DndE from Exiguobacterium is a protein of the bacterial system that modifies the DNA backbone with sulfur. The site addressed here was a mostly helical surface of glutamates, glutamines and aromatic side chains, and the binder was an antibody Fv.

Target sequence: MNYRLKLTEQTHLYFKEIANSTHITPNILARFAVGISLKNEKTPSSVKGQPISNFEINRATLTGEHDEMFKMMILQHAKRHIEEERYFPDYFNAHITRGAEELYQMFQFSRSTNQFLRELLALQEG

Starting Fv: VH: QITLKESGPTLVKPTQTLTLTCTFSGFSLSTSIMSVSWIRQPPGKALEWLALIFYTGKKVNNPSLKSRLTVTKDTSKNQVVLTMTNMDPVDTATYYCARQVGTKGFDYWGQGTLVTVSS VL: DIQMTQSPSSLSTSVGDRVTITCRASQGVNLLVAWYQQKPGKAPKLLIYEASNLASGVASRFSGSGSGTDFTFTISSLQPEDVATYFCQQNKDPPFTFGQGTKLEIK

Computed backbone of the complex, before any changes:
Amino acid sequence: MNYRLKLTEQTHLYFKEIANSTHITPNILARFAVGISLKNEKTPSSVKGQPISNFEINRATLTGEHDEMFKMMILQHAKRHIEEERYFPDYFNAHITRGAEELYQMFQFSRSTNQFLRELLALQEG
Amino acid sequence: QITLKESGPTLVKPTQTLTLTCTFSGFSLSTSIMSVSWIRQPPGKALEWLALIFYTGKKVNNPSLKSRLTVTKDTSKNQVVLTMTNMDPVDTATYYCARQVGTKGFDYWGQGTLVTVSS
Amino acid sequence: DIQMTQSPSSLSTSVGDRVTITCRASQGVNLLVAWYQQKPGKAPKLLIYEASNLASGVASRFSGSGSGTDFTFTISSLQPEDVATYFCQQNKDPPFTFGQGTKLEIK
């Protein structure tokens, strides 16, 4: 049973850049990244073969009070049965990694930290 | 196999509006988390980034050309269109479309199309 | 806008030599620099992204390093097919800006 997830080096870089500017913690950024990734109907690519960072997040910190919600959303998105060992960390990390790309692009093109935060809130409500 | 190709006029008169189309395959700008940019290169000079459009429809223009540029997409045709108004001889360049993912740079480019602005 | 100042503007050297090209950003860009190769009449080809990552299908003799404002691109052993113009590009803040290029020749 694996309750820990290591970010890819690239995802860790994105989250550091955003966190330095916004003070949003990596576990919260990961939640936003998953939400963004789920809007894309395609299954995200595996992170296998990508460099993995030393930055590790345990599942309880990552999902907080909403672990069952994330699991249900990710499994429903896959539209097939996924074994628990493949769901976490593999499928979860694939969603984080894909979503982090768009999350960083949103940050990069926002005029200010406040505008970025407003865009995040609008994306989660929509 | 990912490909992009630019099409449109190669000769434009000063003051006219340029319309270029980027047609791509091997990825979709409706369900993929990436963007397509327009980039130009005057003969013998540096590349200049013009604009991009995300799969969400969000657009960003180079501020130096902001009022002259419009970028749109047609996801059903896998196309991105650049419109540039009030063309001038200094706008003579090879125009490229290119794909971008995050901070990884432009990994796929079209072959480019030379646009000459002359009377 | 972030200016990318590239040095040298041209370089002539021999097959097998080590080639070093530098790029300086006018503001900090962290690791967010890419390097491209462009041959006459062709589109640029991505070689290096995020300062030091080798792009897919690119020969291992190409490498990059640096962070913040100062970046270095290296060809460990120059080959005849490496004759081209090379340039850096910052990917941190739009407008994404390119260096003026370094024309690399043999001899």

All structures and changes in binding described here were computed, not measured. Residues are numbered sequentially along each chain, without an antibody numbering scheme. Each trial was compared with the baseline, the best design up to that point.

## Trial 1: Gly102 and Lys92

Heavy-chain Gly102→Tyr + light-chain Lys92→His replaced a glycine that grazed target Glu101 and Gln105, and a lysine whose backbone hydrogen-bonded to target Gln108. The pair was strongly disfavored by the calculation. No reliable pose emerged, so crowding by the tyrosine was only one possible explanation.

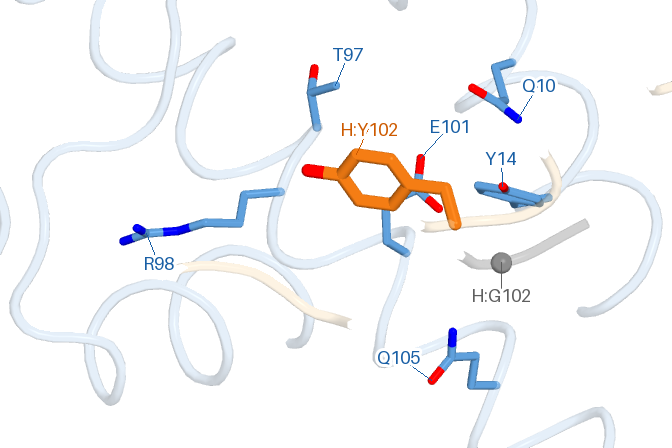
Heavy-chain Gly102→Tyr is overlaid on the baseline pose near target Glu101 and Gln105, with the old residue gray, the new orange and the target blue. These views use one predicted model apiece and draw its polar contacts as dashes; the discussion ignores those that don't recur across predictions.

## Trial 2: Phe96

Light-chain Phe96→Asn removed a ring that lay against target Gln108 and Phe109. The variant scored below the baseline and could not be placed with confidence. A small polar amide was probably a poor substitute for aromatic packing.

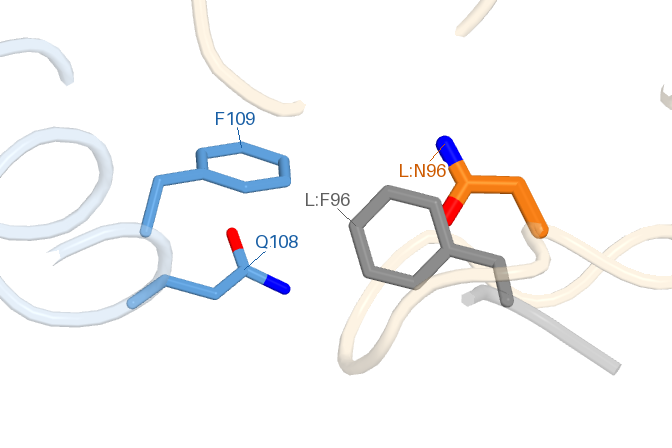
Light-chain Phe96→Asn is shown with target Gln108 and Phe109.

## Trial 3: Thr31 and Lys92

Heavy-chain Thr31→Val + light-chain Lys92→Gly changed a threonine that brushed target Asn40 and the lysine bonded to target Gln108. The result was expected to be a much weaker binder, and its pose was uncertain. Glycine may have loosened the loop, although neither mutation was tested alone.

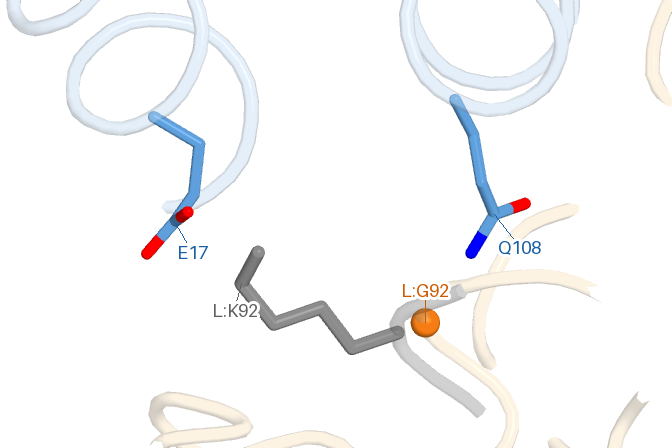
Light-chain Lys92→Gly is overlaid on the baseline pose near target Glu17 and Gln108.

## Trial 4: Ile33

Heavy-chain Ile33→Asp put an acid where isoleucine had packed against target Glu101 and Glu102. It was predicted to stabilize the complex greatly and became the baseline.

The backbone of Asp33 hydrogen-bonded to target Gln105. Around target Phe109, heavy-chain Lys58 gained packing while light-chain Pro94 and Phe96 lost it. A short polar residue may have suited these polar surroundings, but Asp33 also lay near the like charge of Glu101, so the contacts did not fully explain the gain.

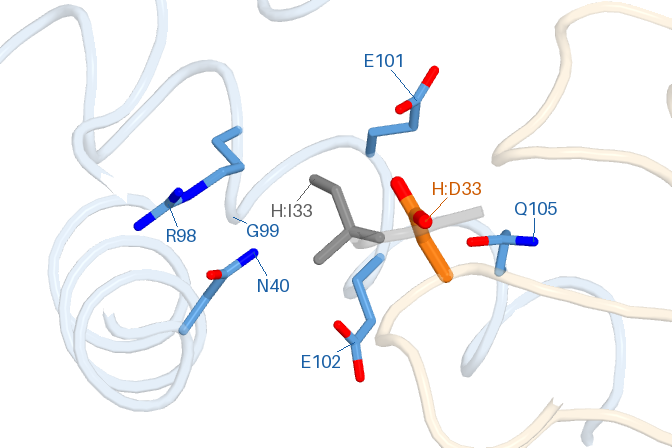
Heavy-chain Ile33→Asp is shown with target Glu101, Glu102 and Gln105.

## Trial 5: Lys104 and Phe96

Heavy-chain Lys104→Phe + light-chain Phe96→Tyr altered a lysine salt-bridged to target Glu101 and a ring now only skimming target Gln108 and Phe109. This combination scored far below the baseline and gave no dependable pose. Losing a positive charge beside an acidic patch plausibly contributed.

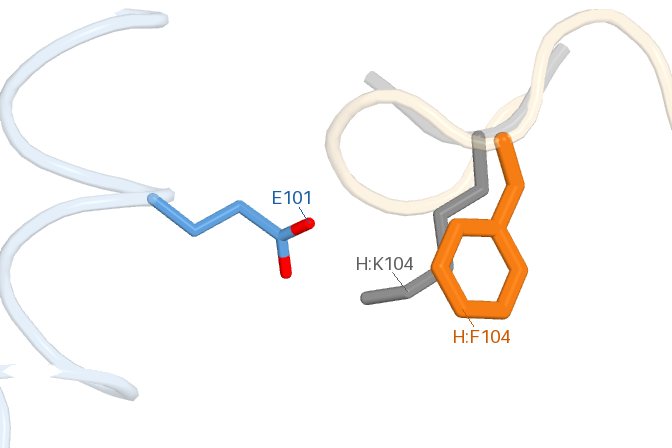
Heavy-chain Lys104→Phe is overlaid on the baseline pose near target Glu101.

## Trial 6: Phe54 and Leu31

In heavy-chain Phe54→Ile + light-chain Leu31→His, the phenylalanine had rested on target Gln105 and Phe109, and the leucine on target Leu13. The change was predicted to be very harmful. His31 kept the Leu13 contact and hydrogen-bonded to target Gln10, but Ile54 scarcely reached Gln105 and lost Phe109. The missing aromatic packing probably outweighed the new bond.

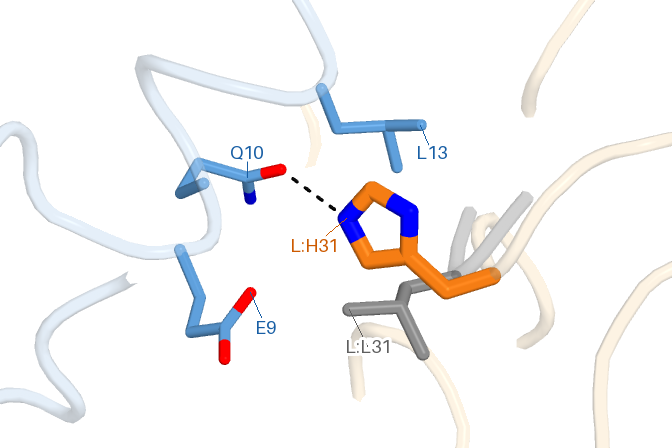
Light-chain Leu31→His is shown with target Glu9, Gln10 and Leu13.

## Trial 7: Asn30 and Asp93

Light-chain Asn30→Leu + Asp93→Lys changed two neighbors of target Glu17, the first hydrogen-bonded to it and the second sharing its negative charge. The pair was favored by the calculation and carried forward.

Leu30 packed against target Tyr104, while Lys93 only brushed target Gln108. Elsewhere, heavy-chain Lys58 gained a hydrogen bond to target Gln115. Nonpolar packing, relief of charge repulsion or both could have been responsible.

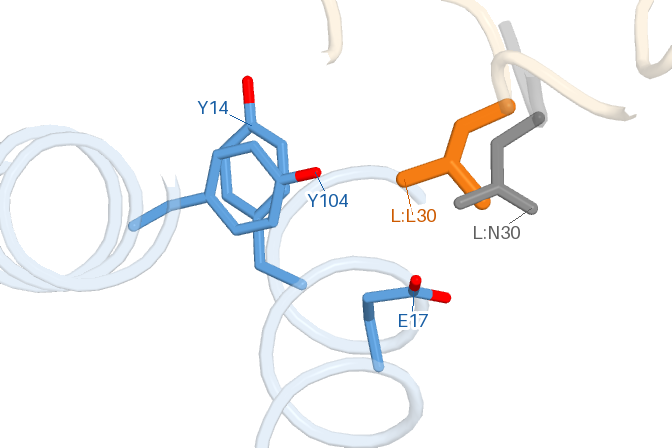
Light-chain Asn30→Leu is shown with target Tyr14, Glu17 and Tyr104.

## Trial 8: Thr103

Heavy-chain Thr103→Arg replaced a residue hydrogen-bonded to target Tyr14 and Glu101. The mutation was predicted to destabilize the complex severely. Arginine gave up those bonds, instead lying against target Tyr104 and bonding to Gln108, and heavy-chain Asp33, Leu52 and Lys58 also lost contacts. Its length may have displaced the surrounding interface.

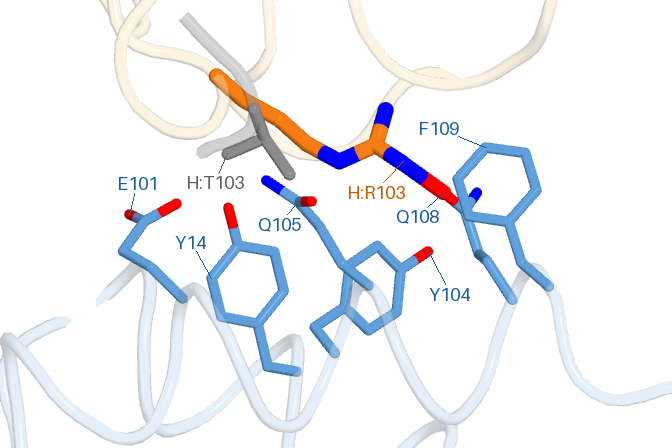
Heavy-chain Thr103→Arg is shown with target Tyr14, Glu101, Tyr104 and Gln108.

## Trial 9: Thr103

Heavy-chain Thr103→Asp exchanged the same partner of target Tyr14 and Glu101 for a short acid. The variant scored far below the baseline, with no trustworthy pose. Repulsion from Glu101 was a likely cause, and aspartate also lacks threonine's side-chain hydrogen-bond donor.

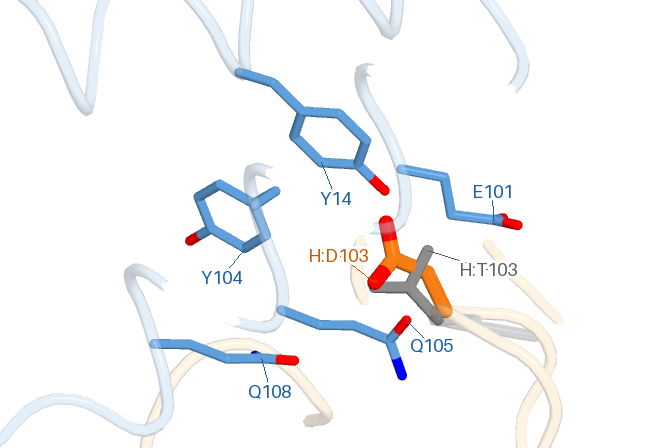
Heavy-chain Thr103→Asp is overlaid on the baseline pose near target Tyr14 and Glu101.

## Trial 10: Lys92 and Pro94

Light-chain Lys92→Arg + Pro94→Asn altered a lysine that now salt-bridged target Glu17 besides bonding to Gln108, and a proline resting on target Phe109. This design was expected to be a weaker binder. Both new residues kept those contacts, leaving no clear local explanation, although heavy-chain Asp33 and Lys58 lost hydrogen bonds farther away.

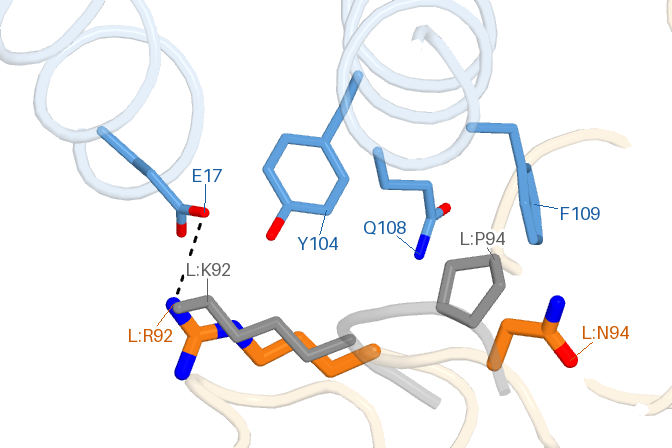
Light-chain Lys92→Arg + Pro94→Asn is shown with target Glu17, Gln108 and Phe109.

## Trial 11: Leu52 and Phe54

Heavy-chain Leu52→Met + Phe54→Gly changed two residues packed against target Phe109, the second also against Gln105. The calculation strongly disfavored the pair and settled on no clear pose. Removing the ring probably left a gap, though a cost from methionine could not be excluded.

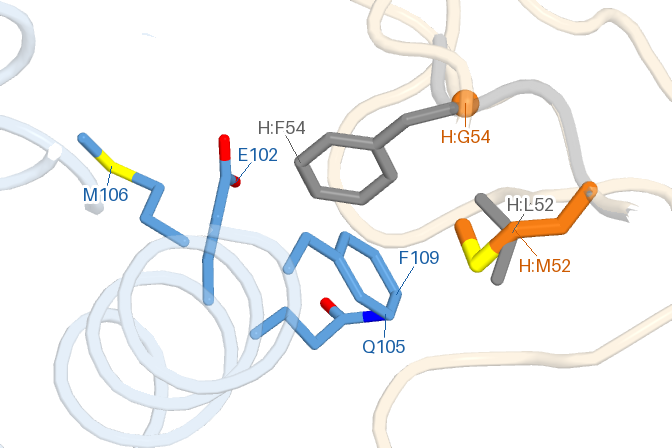
Heavy-chain Leu52→Met + Phe54→Gly is overlaid on the baseline pose near target Gln105 and Phe109.

## Trial 12: Lys58 and Phe96

Heavy-chain Lys58→Gln + light-chain Phe96→Ser replaced two other residues then touching target Phe109. The lysine also hydrogen-bonded to target Gln115 and salt-bridged Glu119. Together the mutations were predicted to be very harmful. Gln58 only grazed Gln115 and Glu119, and Ser96 made no lasting contact, suggesting that lost charge pairing and lost packing could both have mattered.

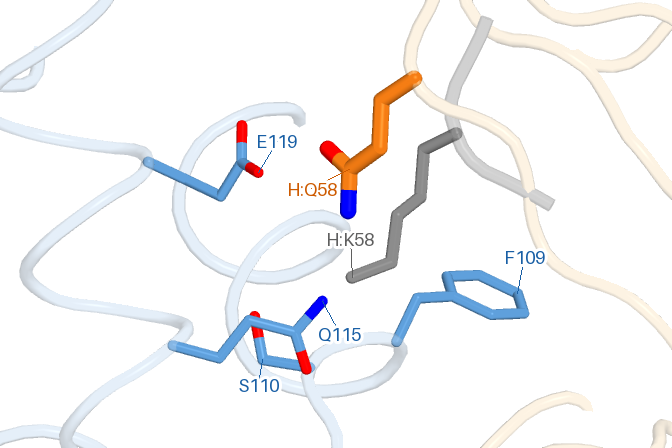
Heavy-chain Lys58→Gln is shown with target Phe109, Gln115 and Glu119.

## Trial 13: Phe54 and Thr103

Heavy-chain Phe54→Trp + Thr103→His enlarged both the ring on target Gln105 and Phe109 and the residue bonded to target Tyr14 and Glu101. The variant scored above the baseline and replaced it.

Trp54 spread across target Glu102, Gln105, Met106 and Phe109 and hydrogen-bonded to Gln105. His103 kept threonine's partners, added a bond to target Gln108, and packed against Glu101, Gln105 and Gln108. Rings that can also hydrogen-bond apparently suited this partly polar surface, but their separate contributions were unknown.

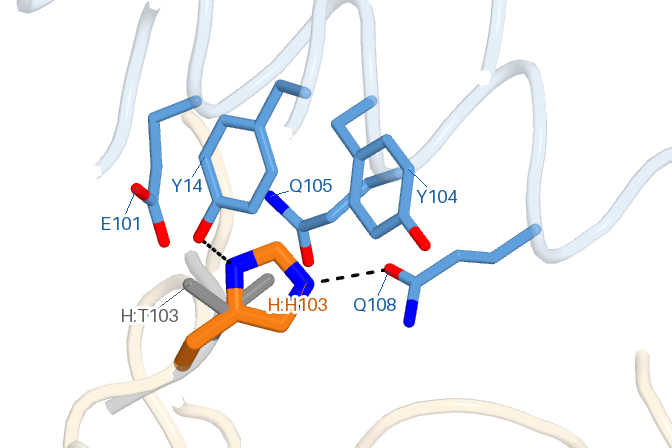
Heavy-chain Thr103→His is shown with target Tyr14, Glu101, Gln105 and Gln108.

## Trial 14: His103

Heavy-chain His103→Arg removed the ring linking target Tyr14, Glu101 and Gln108. A much weaker binder was expected. Arginine still packed against the helix and bonded to target Gln105, but histidine's side-chain bonds vanished, as did the backbone bonds from light-chain Asn91 and Lys92 to Gln108. As in trial 8, arginine seemed too long for this position.

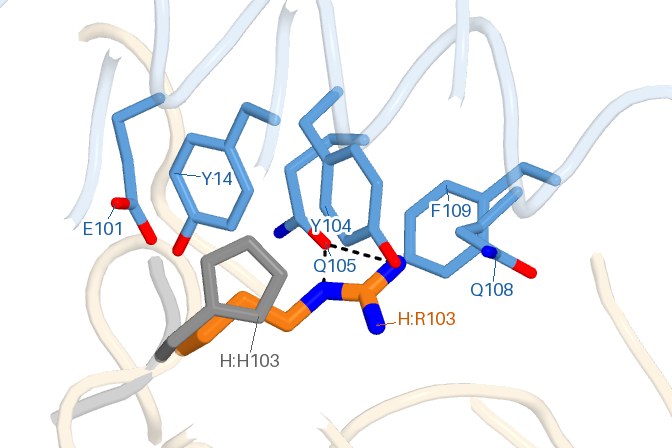
Heavy-chain His103→Arg is shown with target Tyr14, Glu101, Gln105 and Gln108.

## Trial 15: Asp33 and Pro94

Heavy-chain Asp33→Tyr + light-chain Pro94→Thr changed an aspartate that touched target Glu102 and bonded to Gln105, and a proline now just reaching target Gln108. The pair was predicted to destabilize the complex greatly. Tyr33 packed against target Arg98 and Glu102, trading the Gln105 bond for one to the Arg98 backbone, while Thr94 met target Phe109. This was consistent with a preference for a small residue at position 33, without isolating it.

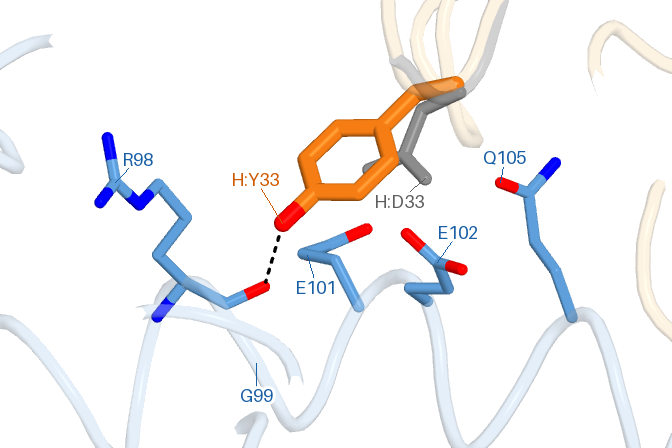
Heavy-chain Asp33→Tyr is shown with target Arg98, Glu102 and Gln105.

## Trial 16: Val60 and Lys92

Heavy-chain Val60→Asp + light-chain Lys92→Gly replaced a valine against target Phe109 and the lysine engaging target Glu17 and Gln108. The design scored far below the baseline, and its pose was unresolved. A charge beside the nonpolar ring and loss of the salt bridge were both plausible costs.

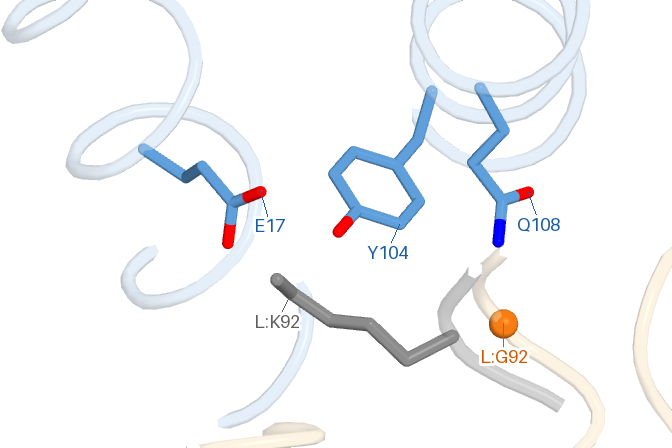
Light-chain Lys92→Gly is overlaid on the baseline pose near target Glu17 and Gln108.

## The resulting design

The best design came from trial 13 and was expected to be a much stronger binder than the starting Fv. It carried heavy-chain Ile33→Asp + Phe54→Trp + Thr103→His and light-chain Asn30→Leu + Asp93→Lys.

Final Fv: VH: QITLKESGPTLVKPTQTLTLTCTFSGFSLSTSDMSVSWIRQPPGKALEWLALIWYTGKKVNNPSLKSRLTVTKDTSKNQVVLTMTNMDPVDTATYYCARQVGHKGFDYWGQGTLVTVSS VL: DIQMTQSPSSLSTSVGDRVTITCRASQGVLLLVAWYQQKPGKAPKLLIYEASNLASGVASRFSGSGSGTDFTFTISSLQPEDVATYFCQQNKKPPFTFGQGTKLEIK

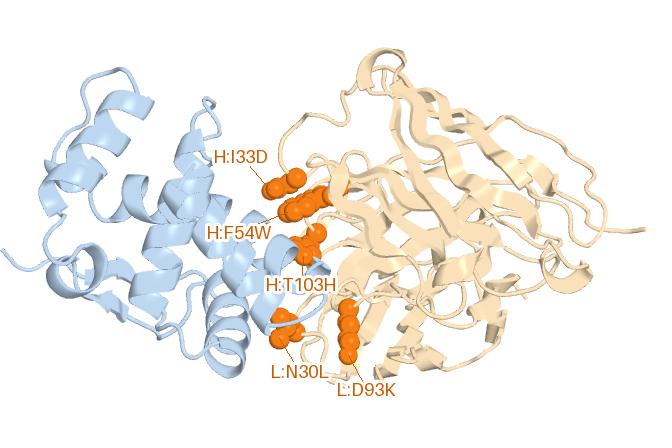
The final complex is shown with the target pale blue, the binder pale orange and side chains that differ from the start as orange spheres.

The predictions favored surrounding target Phe109 with heavy-chain Leu52, Val60 and a large aromatic at 54, together with light-chain Phe96. Along the polar part of that helix, they favored a small polar residue at heavy-chain 33 and a hydrogen-bonding residue of moderate length at 103, best seen as histidine alongside Trp54. The preferred designs also placed light-chain Leu30 against target Tyr104 and paired heavy-chain Lys58 with target Glu119 and light-chain Lys92 with target Glu17.

Designs were disfavored when they removed the ring at heavy-chain 54 or light-chain 96, put tyrosine at heavy-chain 33 or 102, or replaced the salt-bridging lysines, although most of that evidence came from paired mutations. Charge alone was a poor guide to the predictions: near the same target Glu101, aspartate was favored at heavy-chain 33, whereas both aspartate and arginine were strongly disfavored at 103.